Changing a minibinder against a methyltransferase domain, one variant at a time

The target is the methyltransferase type 11 domain-containing protein from Pseudomonadota.

Target sequence: MATTSLDLGCGLNPKNIFNAEVVYGIDVRNDTANNIVKADLVIEPIPFDSNFFDFVTAHDFLEHIPRLIYAPQRRNPFVELMSEVFRVLKPGGKFLSQTPAYPHAEAFCDPTHVNIITEQTFPYYFDDVNNWGAIYGFNGSFRILSQSWQGPHLITIMEKVSK

Starting minibinder, the first parent: MKTVEKRGSFRVEIDVEGDRARIHIEDEETGDSLTLNLRAVKRGNNVYLRQEGELDFTPKSPDISELLSLRVFAELEVLEEFRRLAAQ

This is the structural model for those sequences.
Amino acid sequence: MATTSLDLGCGLNPKNIFNAEVVYGIDVRNDTANNIVKADLVIEPIPFDSNFFDFVTAHDFLEHIPRLIYAPQRRNPFVELMSEVFRVLKPGGKFLSQTPAYPHAEAFCDPTHVNIITEQTFPYYFDDVNNWGAIYGFNGSFRILSQSWQGPHLITIMEKVSK
Amino acid sequence: MKTVEKRGSFRVEIDVEGDRARIHIEDEETGDSLTLNLRAVKRGNNVYLRQEGELDFTPKSPDISELLSLRVFAELEVLEEFRRLAAQ
Repeated sequence: MATTSLDLGCGLNPKNIFNAEVVYGIDVRNDTANNIVKADLVIEPIPFDSNFFDFVTAHDFLEHIPRLIYAPQRRNPFVELMSEVFRVLKPGGKFLSQTPAYPHAEAFCDPTHVNIITEQTFPYYFDDVNNWGAIYGFNGSFRILSQSWQGPHLITIMEKVSK
Repeated sequence: MKTVEKRGSFRVEIDVEGDRARIHIEDEETGDSLTLNLRAVKRGNNVYLRQEGELDFTPKSPDISELLSLRVFAELEVLEEFRRLAAQ
């Protein structure tokens, strides 16, 4: 079976950091290639089946996903999206997030940044130990593999594990 | 563990000792280089990597995508070595 990757918020060119054999992308604008699907992940689920991808990546994307909206009922899009990432990954599949993060000014300066990410966000809320996101409806469990920095950007790599 | 590998124009060096590791990646054609120091952190029954100190990164080219990919694979290799050591 060919390895598959999904890049969230991919723009015109999905990133393929894990060197998957087949690369898909999602972006809010129209599909410009066979493997880029148009979707607004603030309000829509990831339009792929469960256990489809070996890898999911998000580069400079999650900071734009609001924590709270009313549409028309109260929802937590960041938590919902993380649950969708968990769903579409295969067991043992990996997620990479690269985002500007606290305490760097880059986390705050862009007027479209509505989701503040810190070193604690993934290891305490979306992890397989504390799983505190479950209180807010997170349906998933990730084993944290690595957290490191590239300038003001926090890079988190984590693995889908059984709940 | 110490390894030196070549992948195209890149030289990837990994040095794992105890609960610490160093990754050095250099593109011998452009001079781009990255040095990342890592520490093993225990969490529950697992080990994960945390950066120690600042990234030493000297980009010479406008596109660092392959360098980032190699960094990710090197981090995963370091993690597997830490897991192997923890299982002893």

Every structure and every binding effect described here was computed by a model; none was measured in an experiment.

Scored against the parent, Y48W/L55F came out as a predicted loss. Tyr48 sat on the binder's strand 5, packed against the target's Ile144 and Leu145; Trp48 kept both and added the target's Pro123. Leu55, in a loop, had rested on the target's Gln150, and Phe55 reached the target's Trp149 as well. Meanwhile the binder's Asn46 lost its hydrogen bond to the target's Arg143. More aromatic surface did not pay here, perhaps because the added bulk disturbed that polar contact. The two edits came together, so neither can be blamed alone. The parent was unchanged.

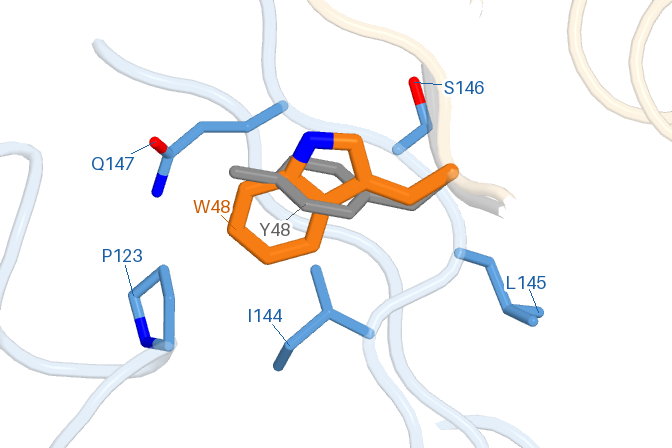
Close-up of Y48W, with the old side chain in gray, the new one in orange and the target's Pro123, Ile144, Leu145, Ser146 and Gln147 in blue. The close-ups each come from a single predicted structure, whose polar contacts are dashed; the discussion ignores those that don't recur across predictions.

Taken on its own, S69D appeared to disfavor binding strongly, by prediction. Ser69 sat on the binder's helix 1, where its side chain hydrogen-bonded to the backbone of the target's Ile17 and to the target's Asn19 while also packing on Ile17. Asp69 kept only the packing. Aspartate is larger than serine and negatively charged, and this spot probably suited a small, neutral hydroxyl better. The parent kept Ser69.

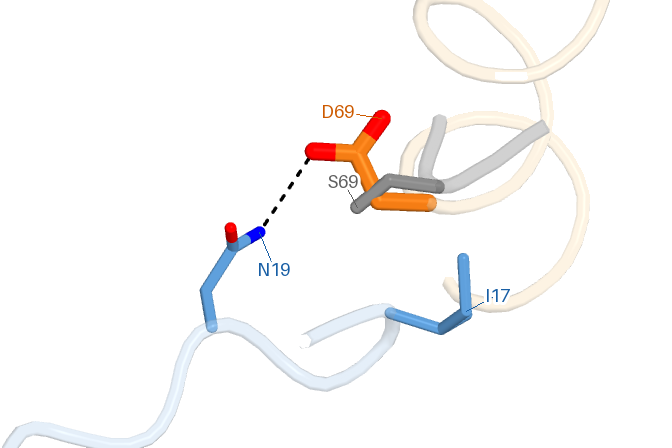
Close-up of S69D beside the target's Ile17 and Asn19.

Judged against the parent, the R71V variant's predicted hold on the target was looser. Arg71, also on helix 1, had made hydrogen bonds to the target's Ser148 and Gln150 and to the backbone of the target's Trp149. Val71 made no lasting contact with the target. Valine's side chain is nonpolar and cannot form hydrogen bonds, which likely accounts for the loss. Arg71 stayed in the parent.

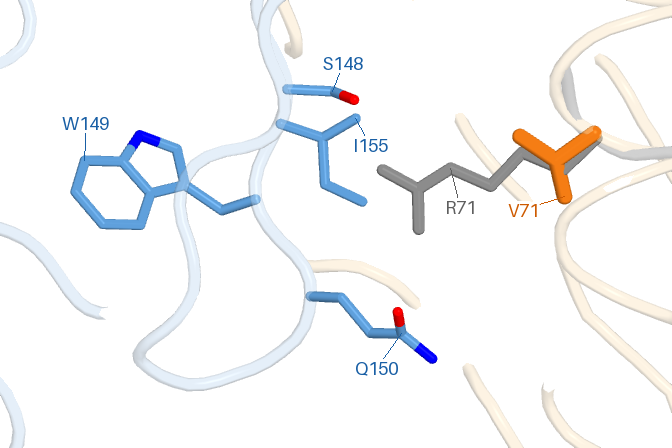
Close-up of R71V beside the target's Ser148, Trp149, Gln150 and Ile155.

With L49T/L55K, the model rendered the binder no more or less sticky toward the target. Leu49, on strand 5, paired backbone to backbone with the target's Leu145 and Gln147 and laid its side chain on the target's Ser146. Thr49 kept the pairing and exchanged that packing for a hydrogen bond to Ser146. In the loop, Lys55 gave up Leu55's contact with the target's Gln150 but formed a salt bridge with the target's Glu119 and packed on Trp149. The binder's Leu76 also gained packing on the target's Leu145. These new contacts brought no predicted net benefit, and the contacts do not say why. The parent went forward as it was.

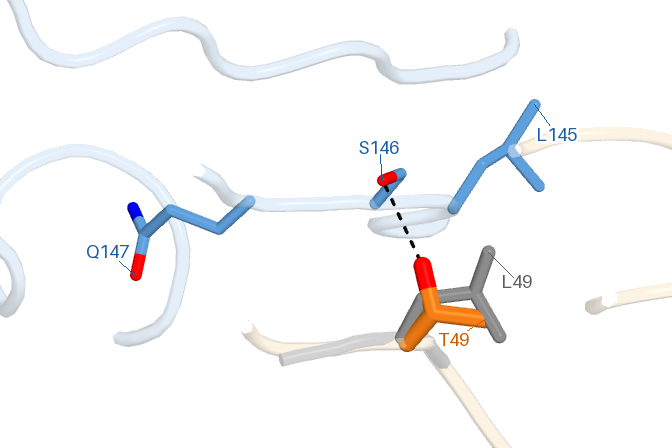
Close-up of L49T beside the target's Leu145, Ser146 and Gln147.

If you made L49I in this binder, predicted binding to the target stayed put. Ile49 reproduced what Leu49 had done on strand 5: the same backbone pairing with the target's Leu145 and Gln147, and the same packing on Ser146. Leucine and isoleucine are equally greasy and similar in size, so a near-even result is unsurprising. Leu49 remained in the parent.

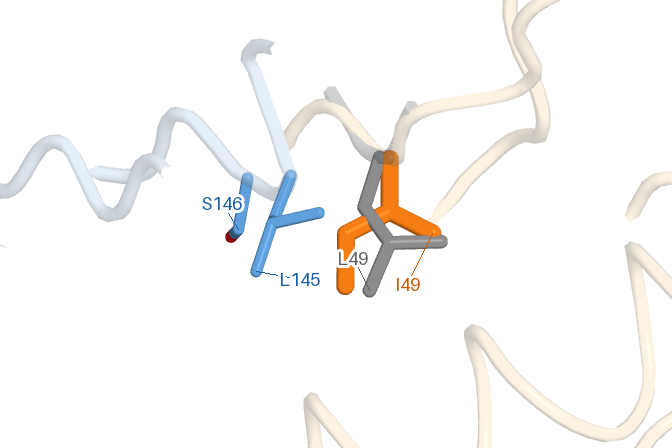
Close-up of L49I beside the target's Leu145 and Ser146.

Scored against the parent, R71H gave a large predicted loss. On helix 1, His71 still hydrogen-bonded to the target's Ser148 and Gln150, but Arg71's bond to the backbone of Trp149 was gone. Nearby, the binder's Val72 stopped packing on the target's Ile17, while the binder's Leu55 gained Trp149 and its Leu68 gained Gln150. Histidine is shorter than arginine, which may be why it kept only part of the network. The contacts do not explain why it fared worse than valine, which had kept none of it. Arg71 stayed.

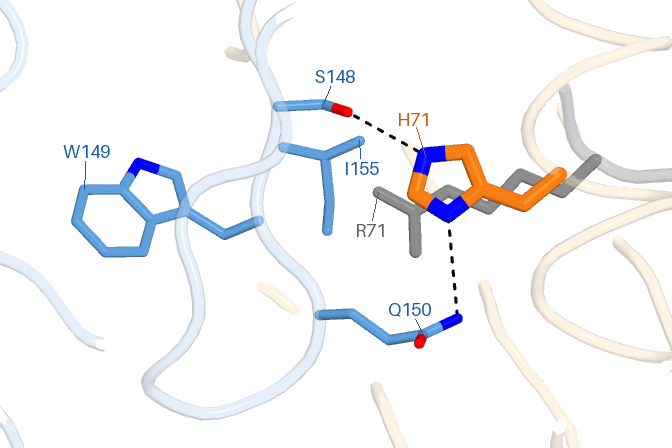
Close-up of R71H beside the target's Ser148, Trp149, Gln150 and Ile155.

Taken together, R43V/Q51K appeared to disfavor binding by a wide margin in the predictions. Arg43, on strand 4, had held several target residues at once: a salt bridge with Asp127, hydrogen bonds to Asn130 and to the backbone of Pro123, and packing on Pro123, Tyr124 and Val129. Gln51, on strand 5, paired backbone to backbone with the target's Gln147, packed on Ser148 and Trp149, and hydrogen-bonded to Trp149's backbone. The model could not place this variant reliably, so its new contacts cannot be read. Valine has no charge to offer Asp127, a likely part of the trouble, but the share due to Q51K is unknown. The parent kept both original residues.

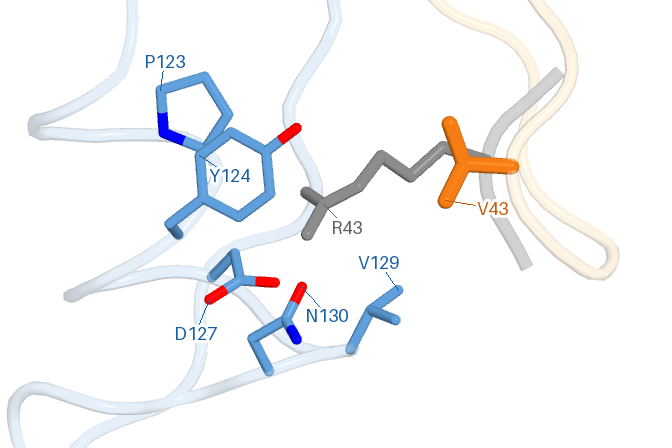
Close-up of R43V, with the variant laid onto the earlier design's pose, beside the target's Pro123, Tyr124, Asp127, Val129 and Asn130.

Judged against the parent, the L49F variant's predicted hold on the target was much looser. Phe49 still packed on the target's Ser146, but the strand 5 backbone pairing with the target's Leu145 and Gln147 disappeared. The binder's Asn46 also lost its hydrogen bonds to the target's Asp128 and Arg143, gaining one to the backbone of Ile144. Phenylalanine is bulkier than leucine, and it was probably too large for the strands to stay paired here. Leu49 stayed in the parent.

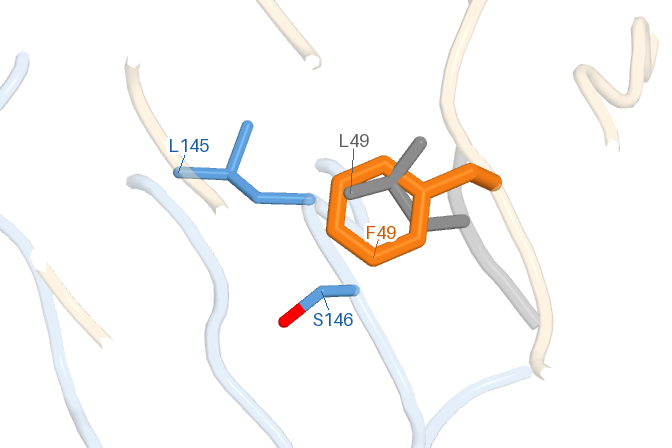
Close-up of L49F beside the target's Leu145 and Ser146.

With V72I, the model rendered the binder about as sticky toward the target as before. Val72, on helix 1, had packed on the target's Ile17, Phe18 and Ile157. Ile72 kept Ile157, added Leu96 and let go of Ile17 and Phe18, while the binder's Asn46 lost its hydrogen bond to the target's Asp128. One greasy side chain replaced another, and the packing gained and lost may roughly have balanced. The parent kept Val72.

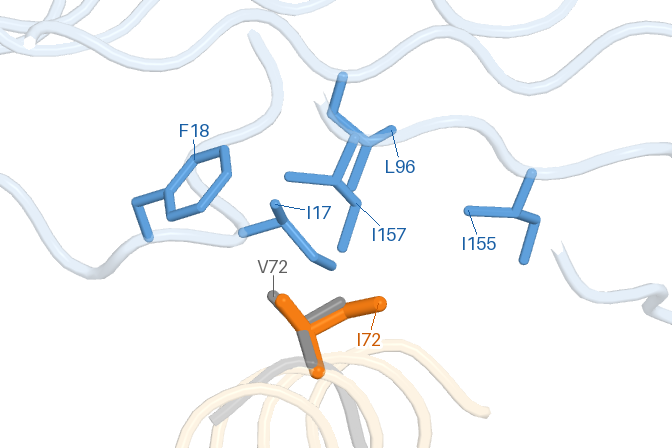
Close-up of V72I beside the target's Ile17, Phe18, Leu96, Ile155 and Ile157.

If you made F73R/E75R in this binder, predicted binding to the target went down sharply. Both residues sat on helix 1. Phe73 had no lasting contact with the target, whereas Glu75 hydrogen-bonded to the target's Ser146 and Ser148. The variant had no dependable predicted placement, so there were no new contacts to compare. Together the edits put two positive charges where there had been one negative charge and one greasy ring, a drastic change that may have been enough to upset the fit. Which edit did more cannot be told. Neither was carried forward.

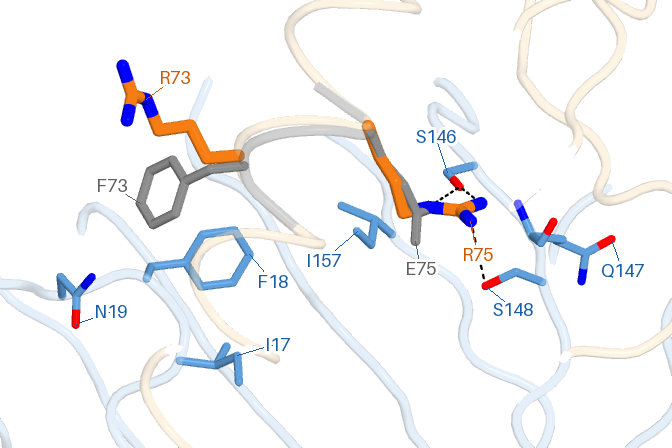
Close-up of E75R and F73R, with the target's Ile17, Phe18, Asn19, Ser146, Gln147, Ser148 and Ile157 drawn.

Scored against the parent, F73Y was predicted to be neutral. Neither Phe73 nor Tyr73 made a lasting contact with the target from helix 1. The edit adds only a hydroxyl to an aromatic ring, and with no target contact at stake, little change would be expected. Phe73 stayed.

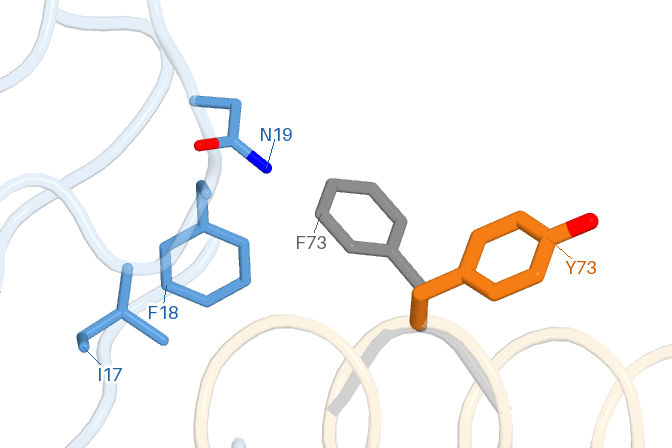
Close-up of F73Y, with the target's Ile17, Phe18 and Asn19 drawn.

Taken together, L68E/L76D appeared to disfavor binding in the predictions. Both positions lie on helix 1. Leu68 had packed on the target's Ile17; Glu68 instead hydrogen-bonded to the target's Gln150. Leu76 had packed on the target's Lys94; Asp76 formed a salt bridge with it. The binder's Glu75 lost its hydrogen bond to the target's Ser148. Two new polar contacts evidently did not make up for the change, perhaps because greasy packing was worth more on this face, though the pair leaves the two effects tangled. The parent kept both leucines.

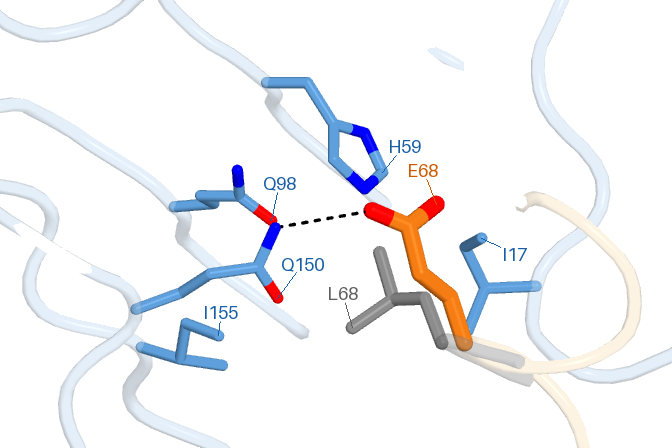
Close-up of L68E beside the target's Ile17, His59, Gln98, Gln150 and Ile155.

Judged against the parent, the L49A/L55A variant's predicted hold on the target was firmer. On strand 5, Ala49 kept the backbone pairing with the target's Leu145 and Gln147, and its backbone also hydrogen-bonded to the target's Ser146. In the loop, Ala55 no longer touched the target, giving up Leu55's packing on Gln150. The binder's Leu76 picked up packing on the target's Leu145. A small side chain may suit position 49, where the backbone does most of the holding, but the gain belongs to the pair. Both edits were carried forward, and the parent now had Ala49 and Ala55.

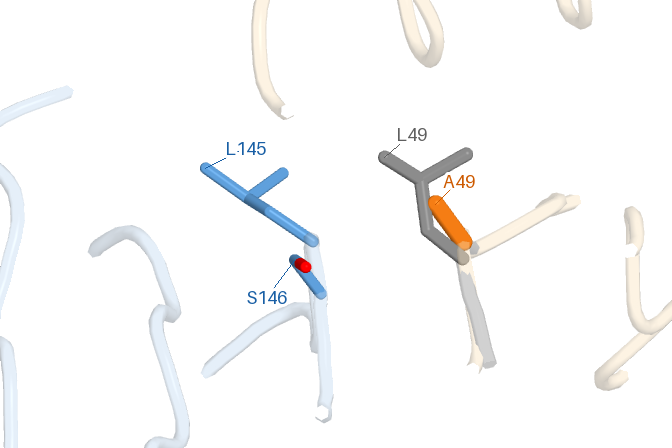
Close-up of L49A beside the target's Leu145 and Ser146.

With Q51M/R83Q, the model rendered the binder no more or less sticky toward the target. On strand 5, Met51 kept the backbone pairing with the target's Gln147 and the packing on Ser148 and Trp149, but lost Gln51's side-chain hydrogen bond to Trp149's backbone. On helix 1, Arg83 had sat near the target's Arg143, two like charges close together; Gln83 removed that clash and made no lasting contact. Relief at one site may have offset a loss at the other, though the pair cannot show it. Neither edit was kept.

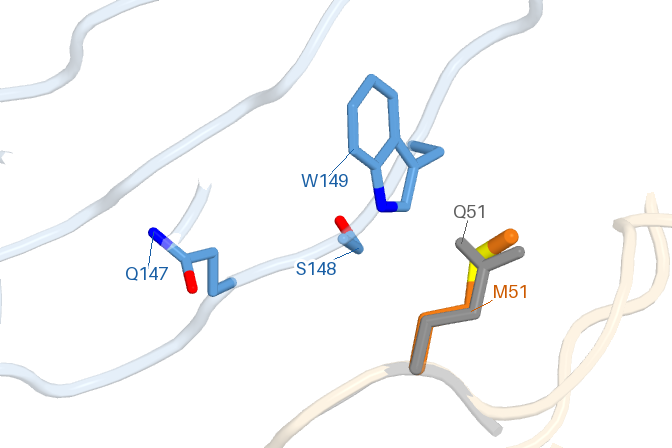
Close-up of Q51M beside the target's Gln147, Ser148 and Trp149.

If you made Y48V/V72F in this binder, predicted binding to the target went down a great deal. Tyr48, on strand 5, had packed on the target's Ile144 and Leu145, and Val72, on helix 1, on the target's Ile17, Phe18 and Ile157. The model settled on no trustworthy arrangement for the variant, so its contacts cannot be described. One side chain shrank while the other grew, and either change could have spoiled the packing. The parent kept Tyr48 and Val72.

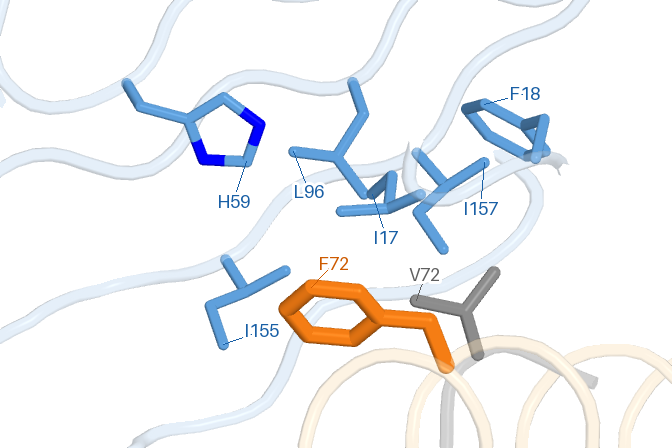
Close-up of V72F, with the target's Ile17, Phe18, His59, Leu96, Ile155 and Ile157 drawn.

Scored against the parent, L79N was a predicted gain. Leu79, on helix 1, had only packed on the target's Leu145. Asn79 kept that packing and added a hydrogen bond from its side chain to Leu145's backbone. Elsewhere, the binder's Val72 gained packing on the target's Leu96, and its Arg83 packed on the target's Arg143. Asparagine is polar where leucine is not, and the added hydrogen bond is the likeliest reason for the improvement. As the only edit, L79N can take the credit. Asn79 joined Ala49 and Ala55 in the parent.

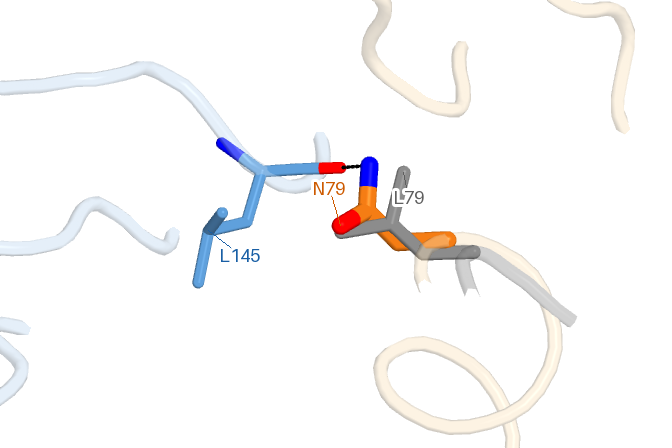
Close-up of L79N beside the target's Leu145.

Taken together, A49L/V72I appeared to disfavor binding, by prediction. Leu49 kept the backbone pairing with the target's Leu145 and Gln147 and regained packing on Ser146. Ile72 held on to the target's Phe18, Leu96 and Ile157 but lost Ile17. The binder's Arg50 gained a salt bridge with the target's Glu119 and its Ser69 packed on Ile17, while its Leu68 let go of Ile17. V72I had been neutral in an earlier parent, so the return of the larger side chain at 49 is a reasonable suspect, but not a proven one. Ala49 and Val72 stayed.

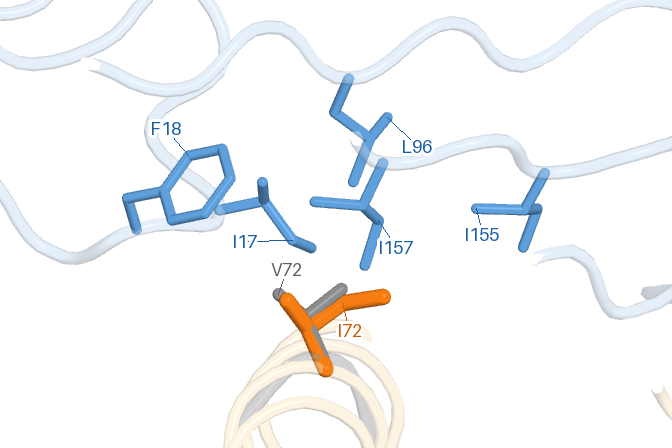
Close-up of V72I, made together with A49L, beside the target's Ile17, Phe18, Leu96, Ile155 and Ile157.

Judged against the parent, the Y48L/L68F variant's predicted hold on the target was firmer. On strand 5, Leu48 kept Tyr48's packing on the target's Ile144 and exchanged Leu145 for Ser146 and Gln147. On helix 1, Phe68 kept Leu68's contact with the target's Ile17 and added His59, Gln98 and Ile155. The binder's Arg50 gained a hydrogen bond to Gln147, while its Arg83 lost a salt bridge with the target's Glu159. Phenylalanine's larger aromatic surface probably helped at 68, though the two edits were not separated. Both were carried forward.

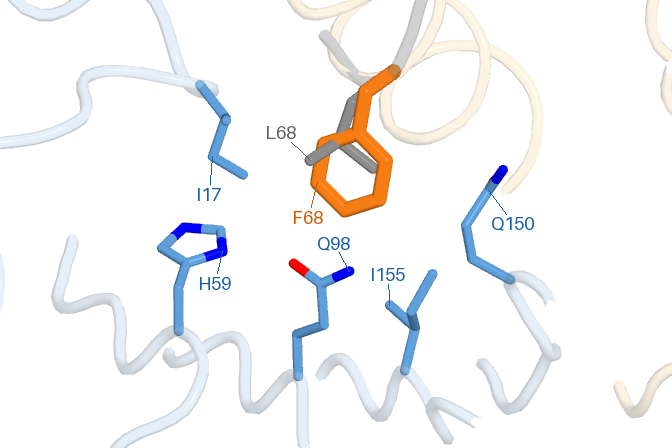
Close-up of L68F beside the target's Ile17, His59, Gln98, Gln150 and Ile155.

That variant was the best of all. It carries Y48L, L49A, L55A, L68F and L79N, and it was predicted to bind far better than the starting design.

Final design: MKTVEKRGSFRVEIDVEGDRARIHIEDEETGDSLTLNLRAVKRGNNVLARQEGEADFTPKSPDISELFSLRVFAELEVNEEFRRLAAQ

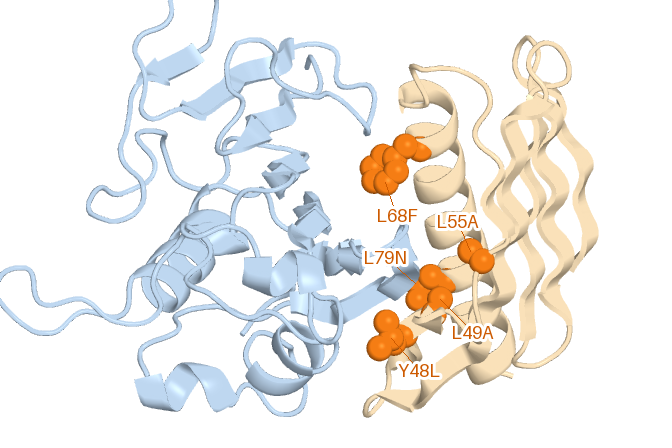
The whole final complex, with the target in pale blue, the binder in pale orange and the side chains that differ from the start as orange spheres.

What does this target want from a binder? The predictions favor a strand that pairs with the target's Leu145 and Gln147, with a helix beside it. At strand position 49, they favor a small side chain: alanine was part of a gain, isoleucine was neutral and phenylalanine did great harm. Position 48 did well with leucine, though only alongside L68F; the variants with tryptophan or valine there lost ground, each with a second edit. Gln51 looks replaceable by methionine, at least alongside R83Q. Arg43 is best kept for its contacts with the target's Pro123, Asp127 and Asn130, although it was tested only together with Q51K.

On the helix, position 71 wants arginine, since both valine and histidine cost binding in the predictions, and position 69 wants serine rather than aspartate. Position 79 favors asparagine, the clearest single gain. Position 68 seems to favor a broad aromatic side chain and position 72 a modest greasy one, with valine the safe choice. Glu75 is worth keeping for the target's Ser146 and Ser148, though its replacement was tried only with F73R. Position 73 tolerated tyrosine, and loop position 55 needed no target contact in the best design.

The predictions advise against bulk at the paired strand, acid at position 69, and the loss of Arg71's hydrogen bonds. They also warn against counting contacts alone: several variants gained new ones and were still predicted to bind no better, or worse.